# Tuning a nanobody against a TusA family sulfurtransferase

The starting design is a 117-residue nanobody that sits against the helices and a neighboring loop of its target, a TusA family sulfurtransferase from Thermoprotei.

Target sequence: MPEVLDVRGKFCPLPVMETAKAIARIPVGDYLEVLATDPAADPDIKAWAKRMGHEVIKSEKLPDGTLKIVVKRLK

Starting nanobody: EVQLVESGGGLVQPGGSLTLSCAASGFTSTNPVMAWYRQAPGKKRELVAFITSKGRIYYMDSVKGRFTISRDNAKNSVYLQMNSLRAEDTAVYYCAAFDQYTYEFSWGQGTLVTVSS

Predicted complex (target, then binder):
Amino acid sequence: MPEVLDVRGKFCPLPVMETAKAIARIPVGDYLEVLATDPAADPDIKAWAKRMGHEVIKSEKLPDGTLKIVVKRLK
Amino acid sequence: EVQLVESGGGLVQPGGSLTLSCAASGFTSTNPVMAWYRQAPGKKRELVAFITSKGRIYYMDSVKGRFTISRDNAKNSVYLQMNSLRAEDTAVYYCAAFDQYTYEFSWGQGTLVTVSS
């Protein structure tokens, strides 16, 4: 069961800030699920993951408008 | 090298006020997001407030209306004015800088705030 970070209703740069903090708390090889509503969260988290050497496994918009971004910690 | 030095913590009675200060150095080419986090014993470190380089401000719900974050870019300093303090505000308060280009945090060593009768 992946760690869930709920940053719905929060604006840039809070989602990427909290994602960067949260990824450090999960084991390498594990997943972080980020729930966001600010559309800037998607490009921010993708850029952060690329910079830090992690992998965005999935980025999808749910029916209620929530952006669900799944990141695998690789190092 | 980025260095962050907090000051202003102490013992205060409920309803009292404190001002935390954070002096930052080593930021020569970027103007990072400056933040205050806090960690109570046995709890995770939580975001209290931040202020971006362009002045956008966030507060956690429980401190809204009681705490005020500000920055002085000329002094490379950030401040947290804490009013109407409550026992649940007791924590070690950490100054943090978040670099929006490298996505890295820099942390101070923390300053203890104790709110007790």

The nanobody's CDR2 loop covers target Phe11, Pro13 and Leu14. In CDR3, Phe98 and Phe105 lie against target Met17, while Tyr103 reaches target Trp48 and Arg51. The framework joins in too, with Tyr37 hydrogen bonding to target Glu18.

Numbering runs sequentially along each chain and follows no antibody scheme. All structures and binding effects here are computed predictions, not experimental findings.

## 1. Val33 to Tyr, Ala35 to Leu

In the binder, Val33 rests against target Met17, which Ala35 only grazes. What's the likely effect of enlarging both?

Result: Likely a large loss in binding. The variant has no reliable predicted placement, possibly because there is too little room beside target Met17.

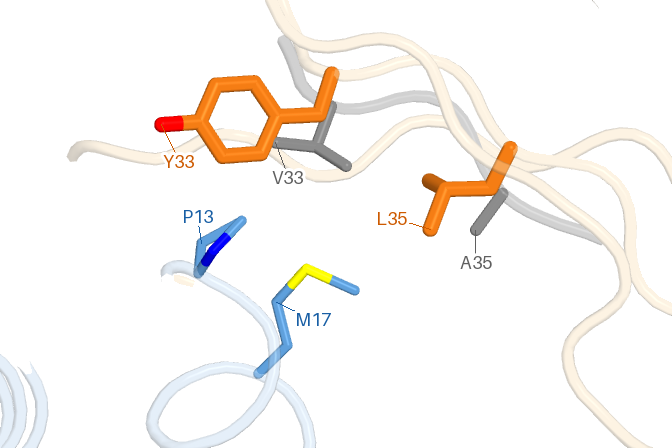
Binder Val33 to Tyr and Ala35 to Leu, with old side chains gray, new ones orange, and target Pro13 and Met17 blue. Only one of the repeated predictions is pictured each time, with dashes for its possible hydrogen bonds; only those that persist from model to model count as bonds in the text.

## 2. Ile57 to Phe, Phe98 to Trp, Tyr103 to Ile

Ile57 brushes target Phe11, Phe98 contacts target Val16 and Met17, and Tyr103 lies against target Val16, Ala47, Trp48 and Arg51. Is this variant a predicted gain, a loss, or neutral?

Result: A large predicted loss. No convincing pose emerges. Altering two well-packed CDR3 rings at once is a plausible cause.

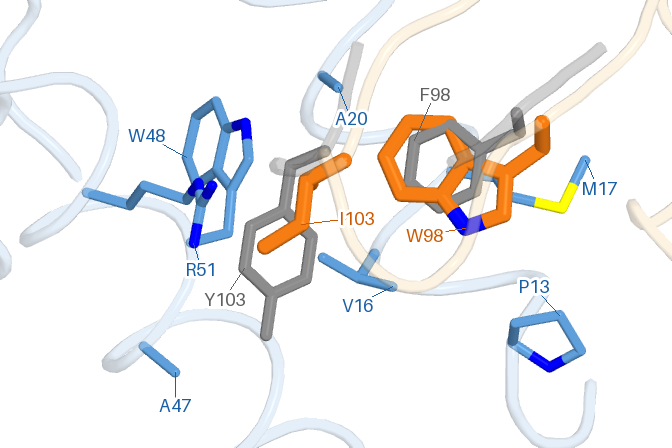
Tyr103 to Ile and Phe98 to Trp near target Val16, Met17, Trp48 and Arg51.

## 3. Gln100 to Trp, Tyr101 to Gln

In CDR3, Gln100 touches target Pro13, and Tyr101 just reaches target Arg51. True or false: this variant is predicted to bind less tightly than the best design so far.

Result: True, it is predicted to bind less tightly. Trp100 spreads over target Cys12, Pro13, Val16 and Asp44, while Gln101 stays marginal. The broader contact does not explain the loss.

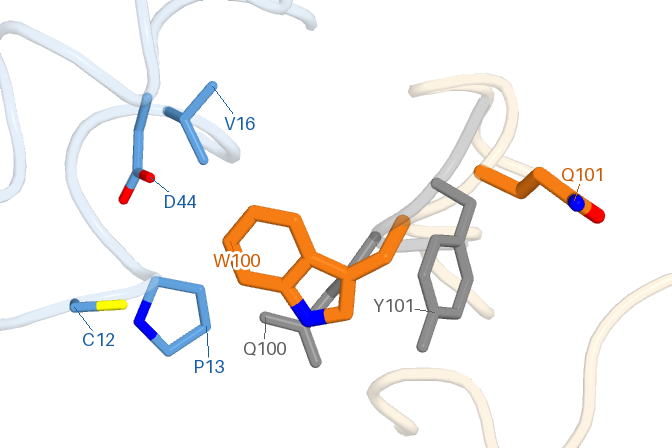
Gln100 to Trp and Tyr101 to Gln, with target Cys12, Pro13, Val16 and Asp44.

## 4. Phe50 to Leu, Phe105 to Trp

Phe50 in CDR2 covers target Phe11, Pro13, Leu14 and Met17, and Phe105 meets target Met17 and Lys21. Is the predicted effect on affinity positive, negative, or null?

Result: Negative, as modelled. Trp105 adds a hydrogen bond to the target Met17 backbone, but Leu50 keeps only target Leu14 and Met17. Binder Thr52 and Arg56 also lose contacts, so a loosened CDR2 may outweigh the new bond.

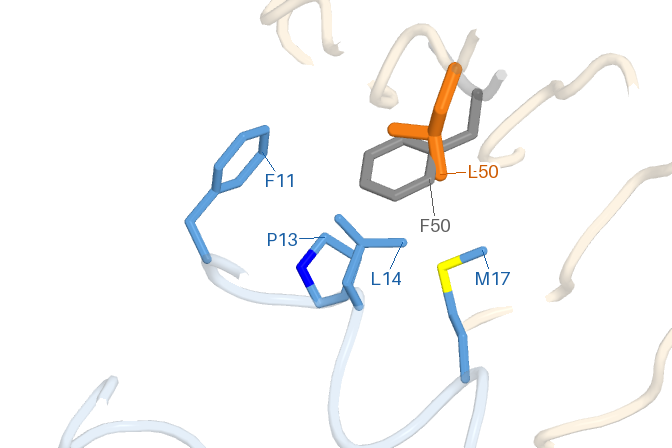
Phe50 to Leu beside target Phe11, Pro13, Leu14 and Met17.

## 5. Tyr58 to Val, Phe98 to Leu

Tyr58 in CDR2 leans on target Leu14, and Phe98 on target Val16 and Met17. With both rings replaced, is predicted binding stronger or weaker?

Result: Much weaker in the prediction, with no dependable pose. The smaller side chains remain hydrophobic but may lack the reach and flat faces of the rings.

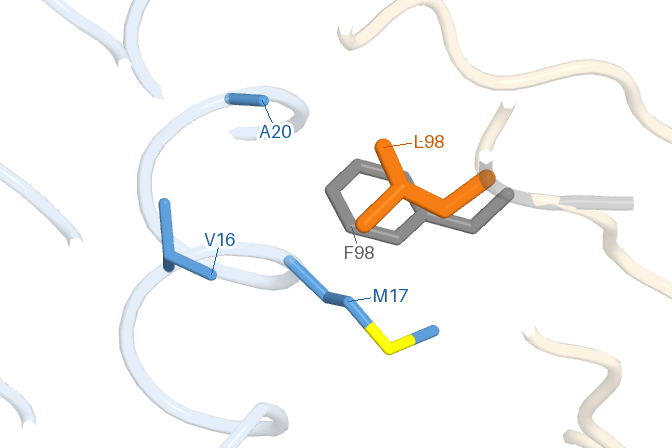
Phe98 to Leu beside target Val16, Met17 and Ala20.

## 6. Phe98 to Tyr, Tyr103 to Asp, Glu104 to Asp

Phe98 and Tyr103 both touch target Val16, with Tyr103 extending to target Trp48 and Arg51. Glu104 makes no lasting contact. What's the likely effect of these mutations?

Result: Likely a large loss in binding. The nanobody cannot be placed with confidence. Bringing a hydroxyl and a charge onto a largely nonpolar surface may be costly, since both must shed water.

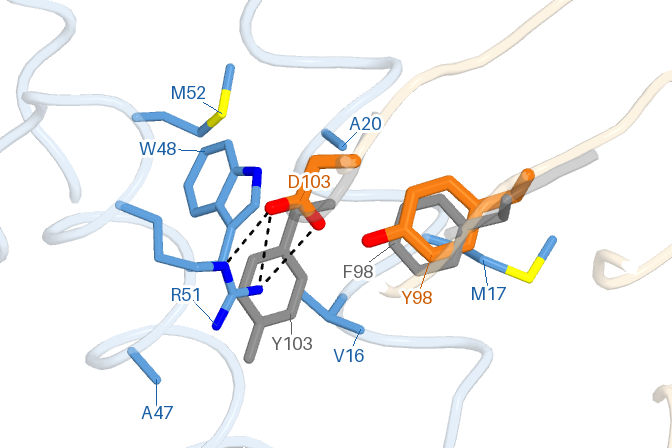
Tyr103 to Asp and Phe98 to Tyr near target Val16, Met17, Trp48 and Arg51.

## 7. Val33 to Leu, Tyr103 to Leu

Val33 in CDR1 contacts target Met17, and Tyr103 occupies the patch around target Trp48. Would you label leucine at both a predicted gain, a loss, or neutral?

Result: A large predicted loss, without a settled pose. Leucine may crowd position 33 or fit poorly in place of the ring at 103.

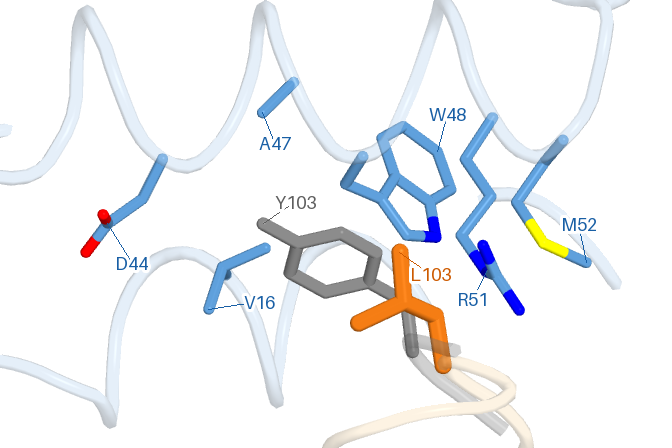
Tyr103 to Leu near target Val16, Ala47, Trp48 and Arg51.

## 8. Arg56 to Lys, Gln100 to Met

Arg56 in CDR2 lies against target Phe11 and hydrogen bonds to the target Cys12 backbone. Gln100 touches target Pro13. True or false: this variant is predicted to bind less tightly than the best design so far.

Result: False; it is predicted to bind more tightly, and both mutations carry forward. Lys56 keeps the hydrogen bond, Met100 stays on target Pro13, and Phe98 gains target Ala20. Nonpolar methionine may suit the proline ring better than glutamine does, though either mutation could be responsible.

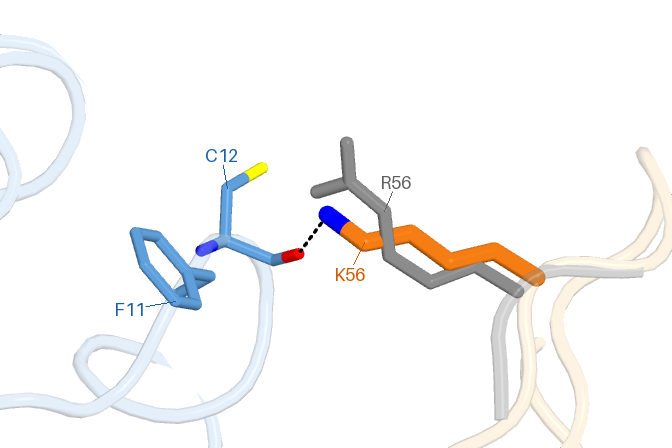
Arg56 to Lys beside target Phe11 and Cys12.

## 9. Phe98 to Tyr, Tyr101 to Arg, Tyr103 to Arg

Phe98 now contacts target Val16, Met17 and Ala20. Tyr101 skims target Arg51, while Tyr103 presses against it and target Trp48. Is the predicted effect on affinity positive, negative, or null?

Result: Strongly negative, as modelled, with no trustworthy pose. The arginines may be repelled by target Arg51, on top of any disturbed ring packing.

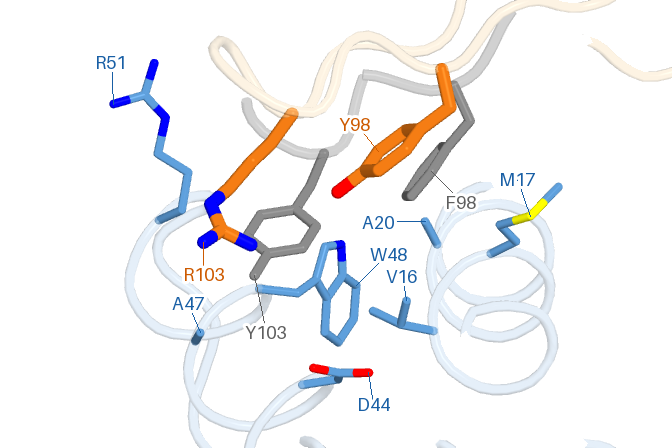
Tyr103 to Arg and Phe98 to Tyr, overlaid on the earlier design's pose, near target Met17, Trp48 and Arg51.

## 10. Pro32 to Ala, Phe50 to Ala, Tyr101 to Asp

Pro32 in CDR1 has no stable contact, Phe50 covers target Pro13, Leu14 and Met17, and Tyr101 skims target Arg51. Which word fits this variant's predicted binding: stronger or weaker?

Result: Much stronger in the prediction, and all three mutations carry forward. Ala50 hardly reaches target Leu14, and Asp101 makes a backbone hydrogen bond with target Arg51. In the framework, Tyr37 packs against target Glu18, Lys44 forms a salt bridge with target Glu3, and Leu47 trades target Leu14 for Met17.

Meanwhile, Thr52 leaves target Pro13 and Lys56 loses its hydrogen bond. Removing the bulky ring may let the framework settle more snugly, but this variant does not isolate that mutation.

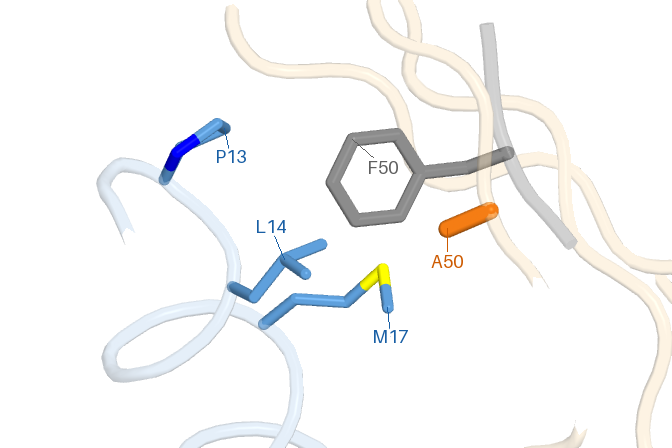
Phe50 to Ala beside target Pro13, Leu14 and Met17.

## 11. Ile57 to Phe, Phe105 to Gln

Ile57 brushes target Phe11, while Phe105 lies across target Met17, Ala20 and Lys21. What's the likely effect of replacing them?

Result: Likely a loss in binding. Phe57 remains peripheral, and Gln105 only grazes target Met17 and Lys21. Losing the ring's hydrophobic packing probably outweighs the contacts gained by binder Thr52, Phe98 and Tyr103.

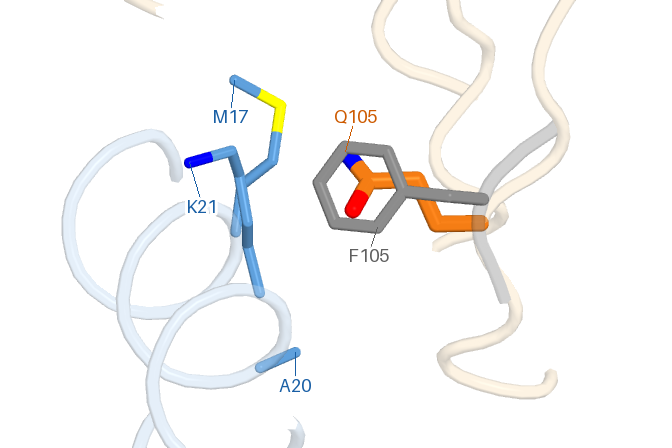
Phe105 to Gln beside target Met17, Ala20 and Lys21.

## 12. Thr28 to Ile, Ala50 to Phe, Lys56 to Arg

Thr28 in CDR1 has no lasting contact, Ala50 just reaches target Leu14, and Lys56 now rests on target Phe11. Is this variant a predicted gain, a loss, or neutral?

Result: A predicted loss. Phe50 again covers target Pro13, Leu14 and Met17, and Arg56 bonds to the target Cys12 backbone. However, Tyr37 loses its packing against target Glu18, and Lys44 ends up near the like charge of target Arg25. This supports the idea that bulk at 50 compromises the framework's fit.

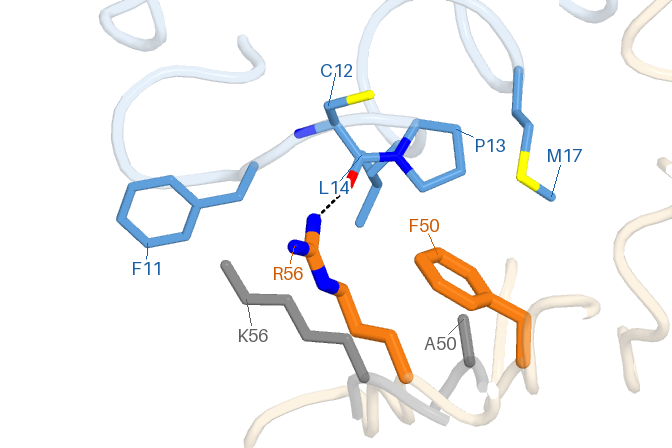
Ala50 to Phe and Lys56 to Arg, with target Phe11, Cys12, Pro13, Leu14 and Met17.

## 13. Ala50 to Gln, Phe105 to Trp

Ala50 makes glancing contact with target Leu14, and Phe105 covers target Met17, Ala20 and Lys21. True or false: this variant is predicted to bind less tightly than the best design so far.

Result: True, and the predicted drop is large. Gln50 contacts target Leu14 and Met17, and Trp105 adds a hydrogen bond to the latter's backbone. Yet the Lys44 salt bridge disappears, as does Tyr37's packing against target Glu18. The larger side chains may push the framework out of position.

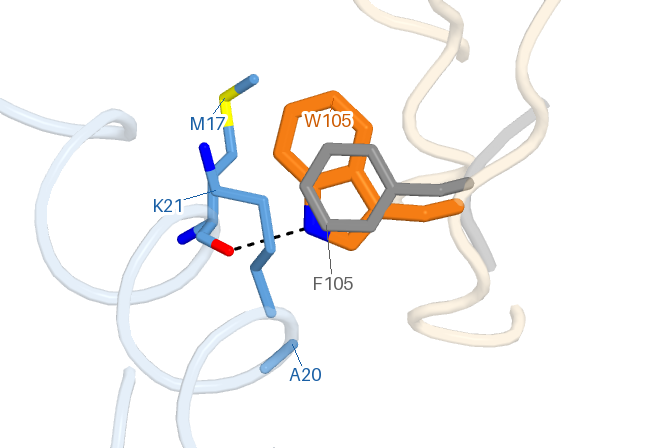
Phe105 to Trp beside target Met17, Ala20 and Lys21.

## 14. Thr30 to Asn, Asp101 to Tyr

Thr30 in CDR1 makes no consistent contact, and Asp101 has its backbone hydrogen bond with target Arg51. Is the predicted effect on affinity positive, negative, or null?

Result: About null, as modelled, so neither mutation is kept. Asn30 finds no steady partner and Tyr101 only skims target Arg51. This suggests Asp101 contributes little to the gain in variant 10.

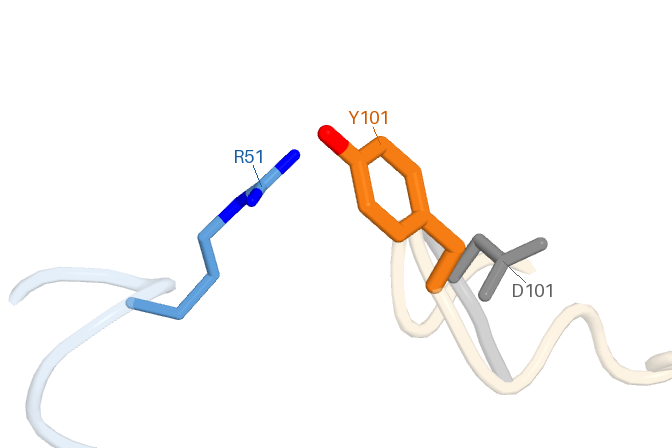
Asp101 to Tyr beside target Arg51.

## 15. Tyr58 to Leu, Phe105 to Gly

Tyr58 now hydrogen bonds to target Lys10 and packs against target Lys10, Phe11 and Leu14. Phe105 covers target Met17, Ala20 and Lys21. Is this variant's predicted binding stronger or weaker?

Result: Much weaker in the prediction, with no reliable placement. Leucine lacks tyrosine's hydroxyl and glycine has no side chain, so separate anchors are probably weakened together.

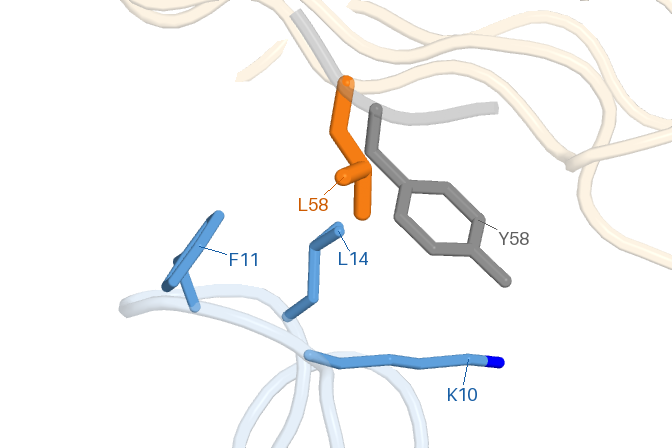
Tyr58 to Leu beside target Lys10, Phe11 and Leu14.

## 16. Phe98 to Tyr, Tyr103 to Val

Phe98 sits on target Met17 and Ala20, and Tyr103 on target Trp48, Arg51 and Met52. What's the likely effect of this pair?

Result: Likely a large loss in binding. Tyr98 keeps the same partners, but Val103 retains only target Arg51. Valine seems too short to span the patch, though the added hydroxyl at 98 may also carry a cost.

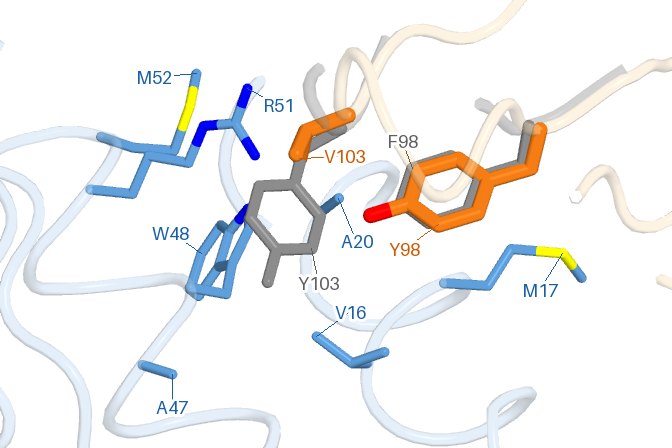
Tyr103 to Val and Phe98 to Tyr near target Met17, Ala20, Trp48, Arg51 and Met52.

## 17. Val33 to Ile, Tyr58 to Arg, Tyr103 to Asp

Val33 touches target Pro13 and Met17, Tyr58 holds the loop at target Lys10, and Tyr103 covers the patch around target Trp48. Would you label this variant a predicted gain, a loss, or neutral?

Result: A predicted loss, in a different pose. Ile33 meets target Pro13 and Asp44, Arg58 has no steady contact, and Asp103 touches target Ala20 while hydrogen bonding to target Trp48. The new arrangement apparently cannot make up for the missing tyrosines.

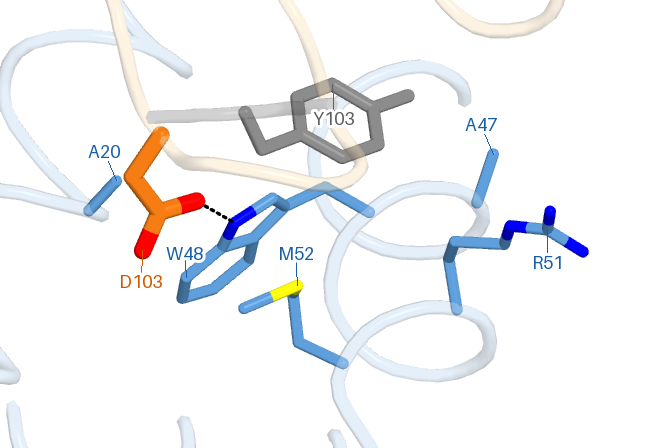
Tyr103 to Asp near target Ala20, Trp48, Arg51 and Met52.

## What this target wants from a binder

The best design overall is variant 10, predicted to bind far better than the start. It carries Pro32 to Ala, Phe50 to Ala, Arg56 to Lys, Gln100 to Met and Tyr101 to Asp, and its interface is modelled with confidence.

Final nanobody: EVQLVESGGGLVQPGGSLTLSCAASGFTSTNAVMAWYRQAPGKKRELVAAITSKGKIYYMDSVKGRFTISRDNAKNSVYLQMNSLRAEDTAVYYCAAFDMDTYEFSWGQGTLVTVSS

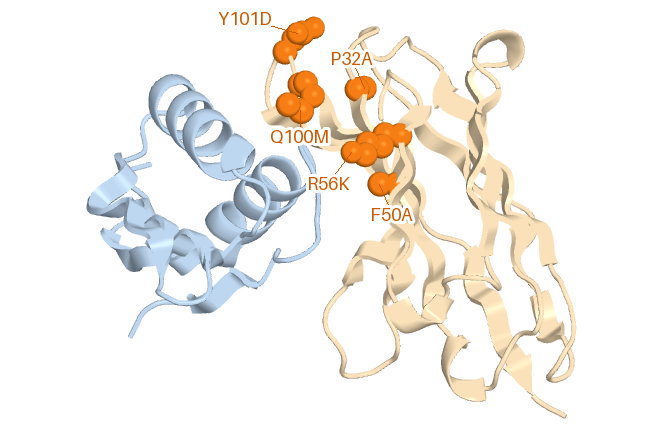
The final complex, with the target pale blue, the binder pale orange, and side chains that differ from the start as orange spheres.

The predictions favor aromatic side chains on the target's helices and adjoining loop: Phe98 and Phe105 around target Met17 and Ala20, Tyr103 against target Trp48, Arg51 and Met52, and Tyr58 on target Lys10, Phe11 and Leu14. Every variant that changes one of these fares worse, though always alongside other mutations.

They also favor compact Val33, nonpolar Met100 on target Pro13 together with Lys56, and a small residue at 50. Alanine there appears to let framework Tyr37, Lys44 and Leu47 engage target Glu18, Glu3 and Met17, respectively. Position 101 seems to accept either Asp or Tyr.

The predictions argue against aliphatic or charged replacements for the key rings, and against extra bulk near target Met17. A new contact or hydrogen bond is worth judging by what it costs the rest of the interface.